The starting design is a helical minibinder of 86 residues, modelled against small ribosomal subunit protein uS7 from Thermus thermophilus.

Target sequence: ARRRRAEVRQLQPDLVYGDVLVTAFINKIMRDGKKNLAARIFYDACKIIQEKTGQEPLKVFKQAVENVKPRMEVRSRRVGGANYQVPMEVSPRRQQSLALRWLVQAANQRPERRAAVRIAHELMDAAEGKGGAVKKKEDVERMAEANRAYAHYRW

Starting binder sequence: SEEEDAKAIEELFKDFAKAANEGDEEEQAKIVKELFGFMPEEEIEYAKSLVSDKVSEDMSEDEILILLLPAILLYLFDKYPDFFNQ

Co-folded model of the target and the binder:
């Protein structure tokens, strides 16, 4: 109840698609509180996606996010004064947060000069199962698997 | 040889586990640095990028090094698959 009210206050649907996930992504793009600029970058990226693929931009965006969601990660846990790194399933809420963060981070590493183009190209790549964000997701999951295998060396 | 490398790495994995059980973070960090000797610099930097989301301003250098172990395992298991892929 109390936690739910705060959540609703922070995550309103976006003005164009009426979609909370879009708002969450715009918030990840945002720098220095410049929400109007971040929104323009996203909507310009949507235009680029439509022009280049002919597909509905919201569908491409949602496919990209789904492909970047990690199912497993390594987390630190303290047990009896010792600190262990253990593979754990990722909650749906955290899966979404990480996917959005990684898409923005991967886009920012791209060479294209315009932010809208960087975002568009990363989303298009991710929707096809490739790109820097998908690579990050795959490596995070593979780290969890390697960490599980490491347990054999603990005895 | 790859066999000699794999044996040395395996002992370091065991030593890391022992240090973790004893809560000896300084020894864990030392072991991570020794594992770097089996990795090219570019792979060490990539490993750092994989865990960067988990690094915070209040973490010591030793704590940051310890965070790298899963990424190091990822690289070394791929590099020496005949010895570690079980």

Binder helix 1 lies along the target's Tyr150 and Tyr153, while helix 3 meets target Lys136, Asp139 and Trp102. Helix 4 covers the target's helical surface around Met143 and Ala146 and reaches its strand residues Val74 and Gln85.

All structures and effects on binding here are computed, and none has been tested by experiment. Each mutant is built from and compared with the reference, the best design up to that point.

## Leu69 to methionine

Binder Leu69, in helix 4, rests against target Tyr150. Is L69M expected to increase affinity for the target?

No; essentially no change is expected, and the reference stays. Met69 only grazes target Gln85 and Tyr150, but binder Phe16 now meets Tyr150, which may compensate.

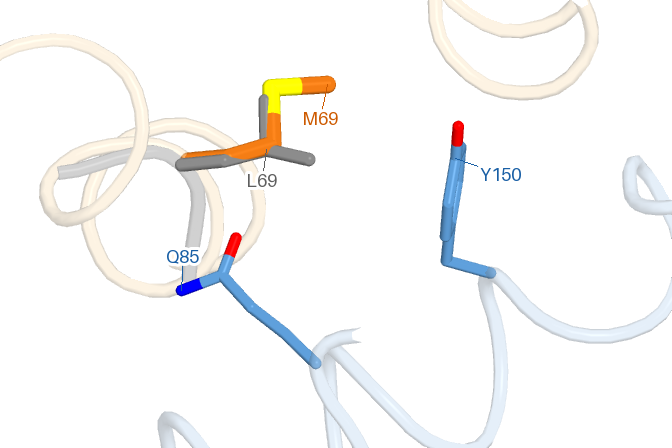
L69M beside target Gln85 and Tyr150, with the old side chain gray, the new one orange and target residues blue. Here and below, any dashes link polar atoms that lie close in one sampled model; the description keeps to bonds found in a majority of the models.

## Leu73 to tyrosine

Binder Leu73, in helix 4, sits against target Ala146 and Tyr150. What happens to binding when the binder carries L73Y?

Binding is predicted to deteriorate, so the mutation is dropped. The mutant cannot be placed reliably on the target. Tyrosine's larger, rigid ring may not fit the space leucine occupies.

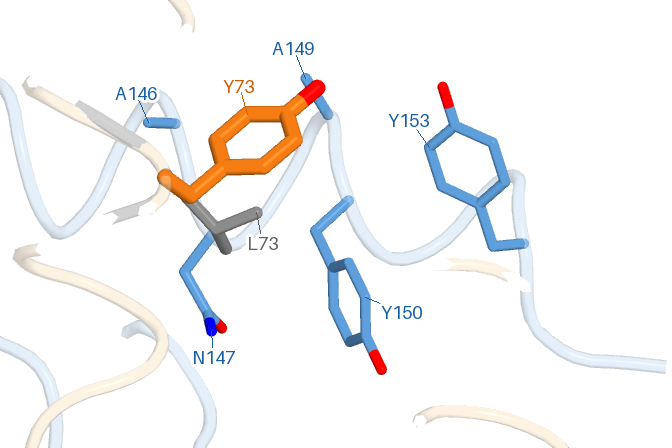
L73Y with target Ala146, Asn147, Ala149, Tyr150 and Tyr153.

## Gly23 to tyrosine

Binder Gly23 lies in a loop and makes no consistent contact with the target. Is binding gained or reduced with G23Y?

Reduced, by prediction, and glycine stays. No dependable bound structure emerges, so contacts cannot explain the loss. The loop may need a backbone shape that glycine adopts more easily.

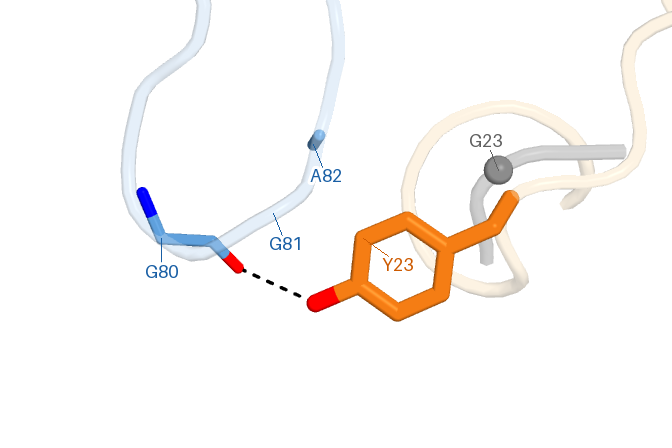
G23Y with target Gly80, Gly81 and Ala82.

## Leu67 to alanine

Binder Leu67, in helix 4, only brushes target Ser76 and Gln85. Is binding better after L67A, or not?

It is predicted to be worse, and leucine is retained. How this mutant sits on the target is uncertain. With so little direct contact to lose, the cost may lie in the binder's own packing.

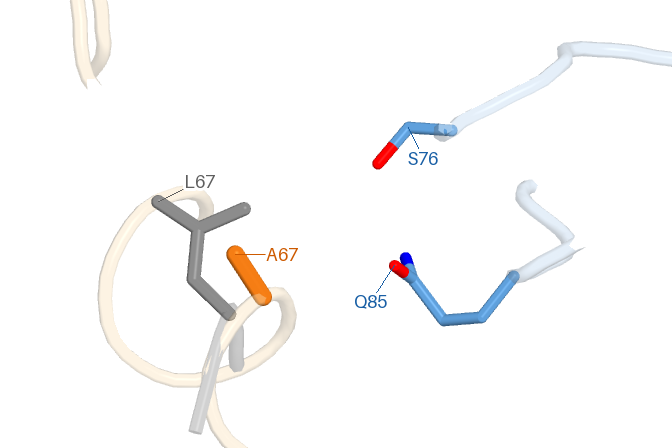
L67A with target Ser76 and Gln85.

## Pro70 to aspartate

Binder Pro70, in helix 4, nestles against target Val74, Gln85 and Met143. Does P70D improve recognition of the target?

No; modelled recognition is about the same, and the reference stands. Asp70 keeps target Val74 and hydrogen-bonds to Asn147, but gives up Gln85 and Met143, while helix 1 loses packing against target Tyr153 and Arg154. Gains and losses plausibly cancel.

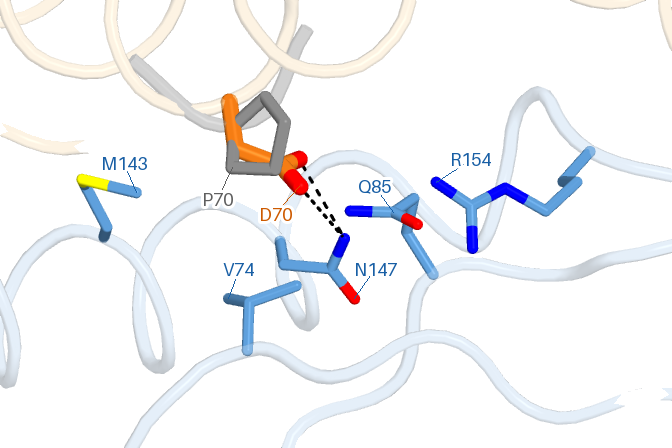
P70D with target Val74, Gln85, Met143, Asn147 and Arg154.

## Leu73 to methionine

In the reference, binder Leu73 contacts target Ala146 and Tyr150 from helix 4. What does L73M do to the interaction?

It loosens the predicted interaction and is set aside. No trustworthy binding arrangement is found. Since flexible, nonpolar methionine and aromatic tyrosine both fare worse, leucine's compact, branched shape seems to matter.

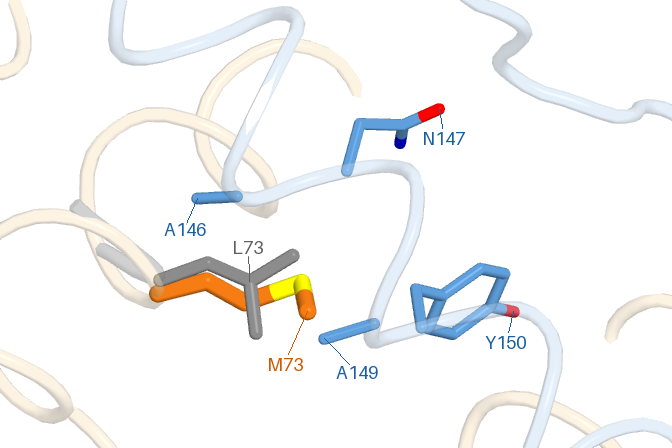
L73M with target Ala146, Asn147, Ala149 and Tyr150.

## Lys54 to asparagine

Binder Lys54, in helix 3, hydrogen-bonds to the backbone of target Val74. Is K54N expected to increase affinity?

Yes, a large increase is expected, and this mutant becomes the reference. Asn54 hydrogen-bonds to target Glu73, and neighbouring binder Asp53 gains contact with target Leu98. A short, neutral side chain may be easier to accommodate than a positive one near the target's Arg75 and Arg94.

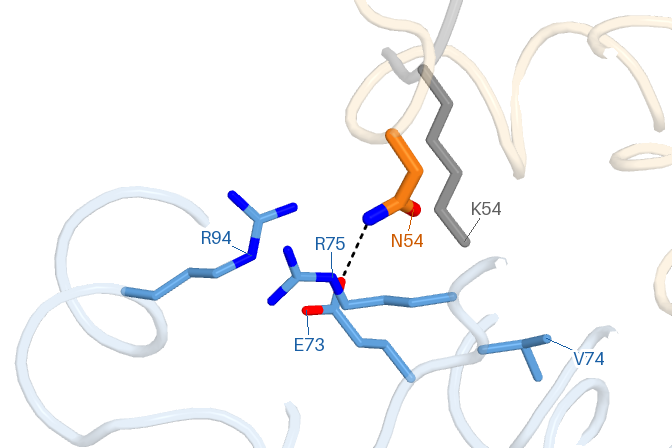
K54N with target Glu73, Val74, Arg75 and Arg94.

## Ala20 to glutamate

Binder Ala20, in helix 1, scarcely reaches target Ala82, Asn83 and Tyr84. What happens to binding with A20E?

Predicted binding improves, making K54N+A20E the reference. Glu20 lies against target Tyr84, hydrogen-bonds to Tyr150 and forms a salt bridge with Arg154. Its added reach and complementary charge apparently outweigh the loss of salt bridges from binder Glu25 and Glu63 to target Arg78.

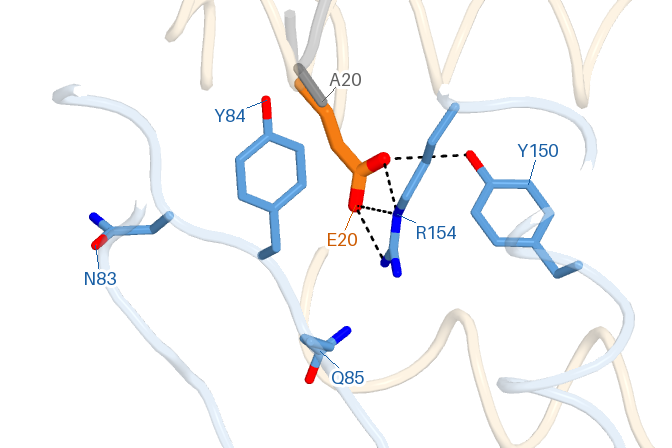
A20E with target Asn83, Tyr84, Gln85, Tyr150 and Arg154.

## Glu25 to glutamine

Binder Glu25, in helix 2, makes glancing contact with target Asn83. Is binding gained or reduced with E25Q?

Neither; computed binding is about level, so glutamate remains. Gln25 touches target Asn83 just as lightly, suggesting that charge at this peripheral position contributes little.

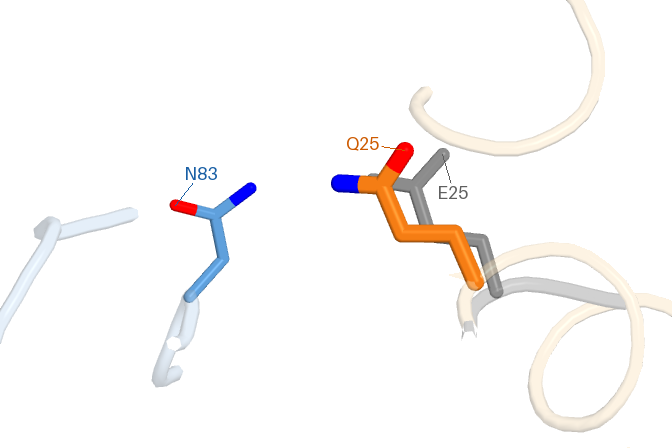
E25Q with target Asn83.

## Glu10 to tryptophan

Binder Glu10, in helix 1, leans on target Tyr153 and hydrogen-bonds to it. Is binding better after E10W, or not?

Not better: the prediction is worse, and the mutation is discarded. Trp10 still touches target Tyr153, but the hydrogen bond is gone, and binder Phe13, Lys14 and Ala17 lose their packing against that ring. The bulky indole seems to gain its place at its neighbours' expense.

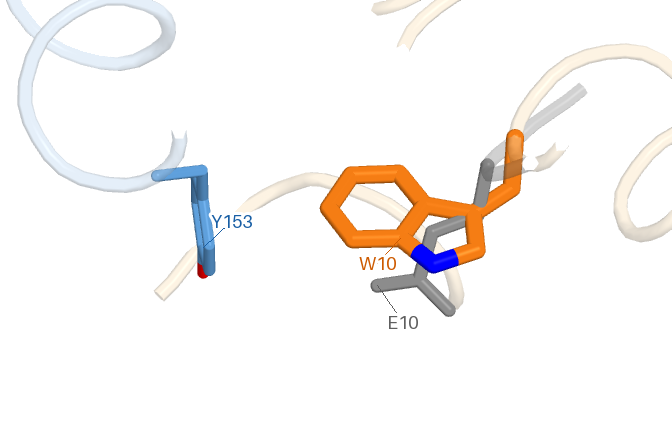
E10W with target Tyr153.

## Phe13 to arginine

Binder Phe13, in helix 1, presses against target Tyr150 and Tyr153. Does F13R confer improved recognition?

No, predicted recognition worsens greatly, and the reference is kept. Arg13 hydrogen-bonds to the backbone of target Tyr153 and Trp155 and lies against Trp155. The binder shifts, and its Glu10 and Lys14 lose hold of target Tyr153. A charged side chain probably substitutes poorly for nonpolar packing against the tyrosines, despite the new hydrogen bonds.

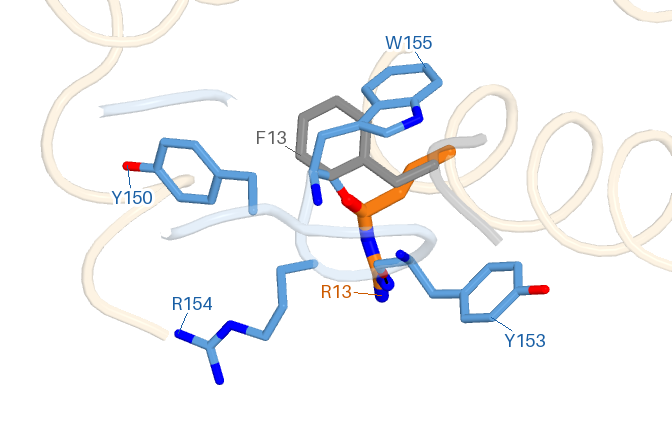
F13R with target Tyr150, Tyr153, Arg154 and Trp155.

## Phe13 to isoleucine

The reference has the ring of binder Phe13 against target Tyr150 and Tyr153. What does F13I do to the interaction?

It slightly tightens the modelled interaction, and K54N+A20E+F13I becomes the reference. Ile13 keeps both tyrosine contacts, and binder Phe16, Ala17 and Glu20 now settle against target Tyr150, although Ala17 loses its backbone hydrogen bond there. A smaller side chain that remains nonpolar may let helix 1 fit more closely.

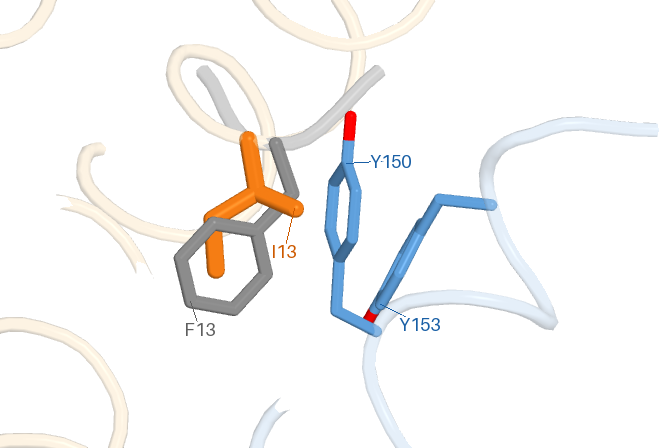
F13I with target Tyr150 and Tyr153.

## Asn54 to lysine

In the current reference, binder Asn54 in helix 3 only skims target Glu73, Val74, Arg75 and Arg94. Is N54K expected to increase affinity?

No; a slight decrease is expected, so asparagine stays. Lys54 regains its hydrogen bond to the backbone of target Val74, but binder Ser49 and Leu50 lose contacts with target Lys136, as does binder Asp53 with target Leu98. Asparagine's advantage, much smaller in this background, may owe more to how helix 3 sits than to any bond of its own.

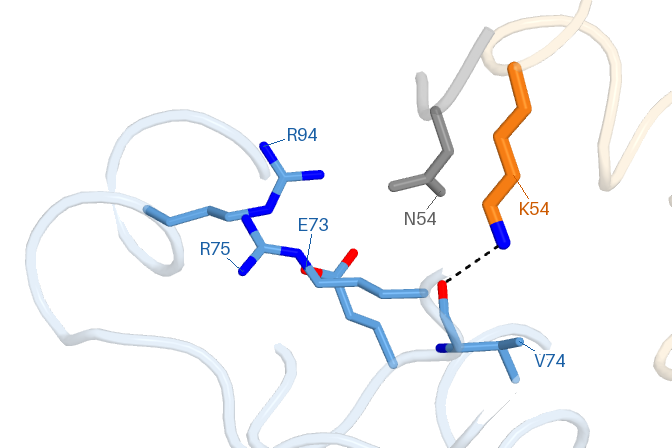
N54K with target Glu73, Val74, Arg75 and Arg94.

## Leu50 to arginine

Binder Leu50, in helix 3, fits against target Lys136, Asp139 and Met143. What happens to binding when the binder carries L50R?

Binding is predicted to deteriorate sharply, and leucine is kept. Arg50 forms a salt bridge with target Asp139, makes a backbone hydrogen bond to Lys136 and still touches Met143. However, binder Tyr46, Ser49 and Asp53 lose contacts. The salt bridge probably cannot repay the cost of burying a large charged group and disturbing its neighbours.

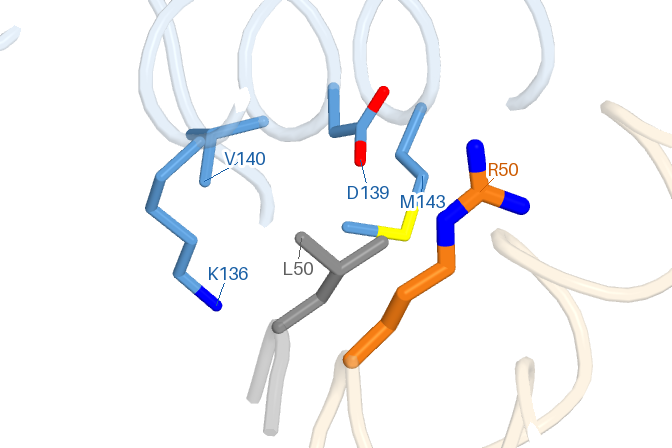
L50R with target Lys136, Asp139, Val140 and Met143.

## Phe77 to leucine

Binder Phe77, in helix 4, covers target Ala146 and Ala149. Is binding gained or reduced with F77L?

Slightly reduced in the prediction, leaving the reference unchanged. Leu77 reaches target Ala146 but no longer Ala149. A broad ring probably covers these small side chains better.

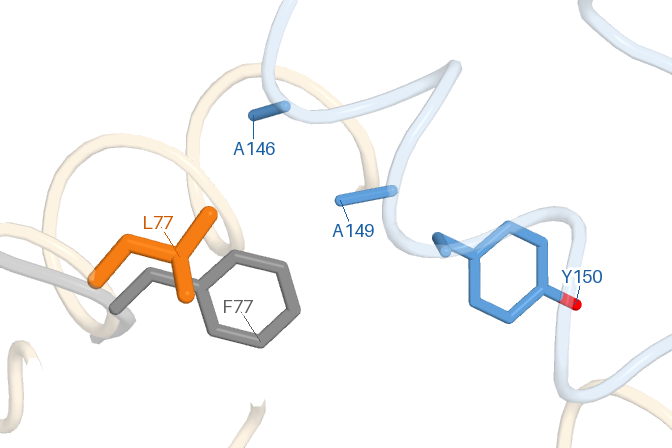
F77L with target Ala146, Ala149 and Tyr150.

## What the target favors

The best design overall is K54N+A20E+F13I. It has a confidently modelled interface and is predicted to bind far better than the starting design.

Final binder sequence: SEEEDAKAIEELIKDFAKAENEGDEEEQAKIVKELFGFMPEEEIEYAKSLVSDNVSEDMSEDEILILLLPAILLYLFDKYPDFFNQ

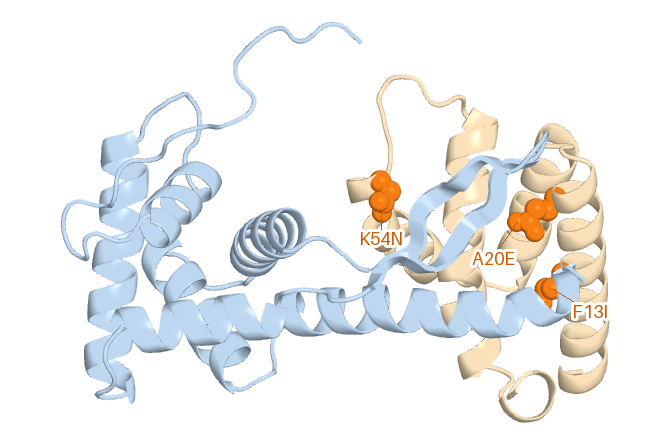
The final complex, with the target pale blue, the binder pale orange and the side chains changed by K54N+A20E+F13I as orange spheres.

The predictions favor a nonpolar binder surface along the target's Met143, Ala146, Ala149, Tyr150 and Tyr153. Among the side chains tried, that means leucine at binder positions 50 and 73 and, by small margins, isoleucine at 13 and phenylalanine at 77. Around this core they favor well-placed polar groups: Glu20 facing target Arg154 and Tyr150, Glu10 bonding to target Tyr153, and a short, neutral Asn54 near target Glu73.

Binder positions 25, 69 and 70 tolerate the substitutions tried without benefiting. The predictions disfavor arginine at 13 or 50, tryptophan at 10, and tyrosine or methionine at 73. They also favor keeping binder Gly23 and Leu67, even though neither makes much contact with the target.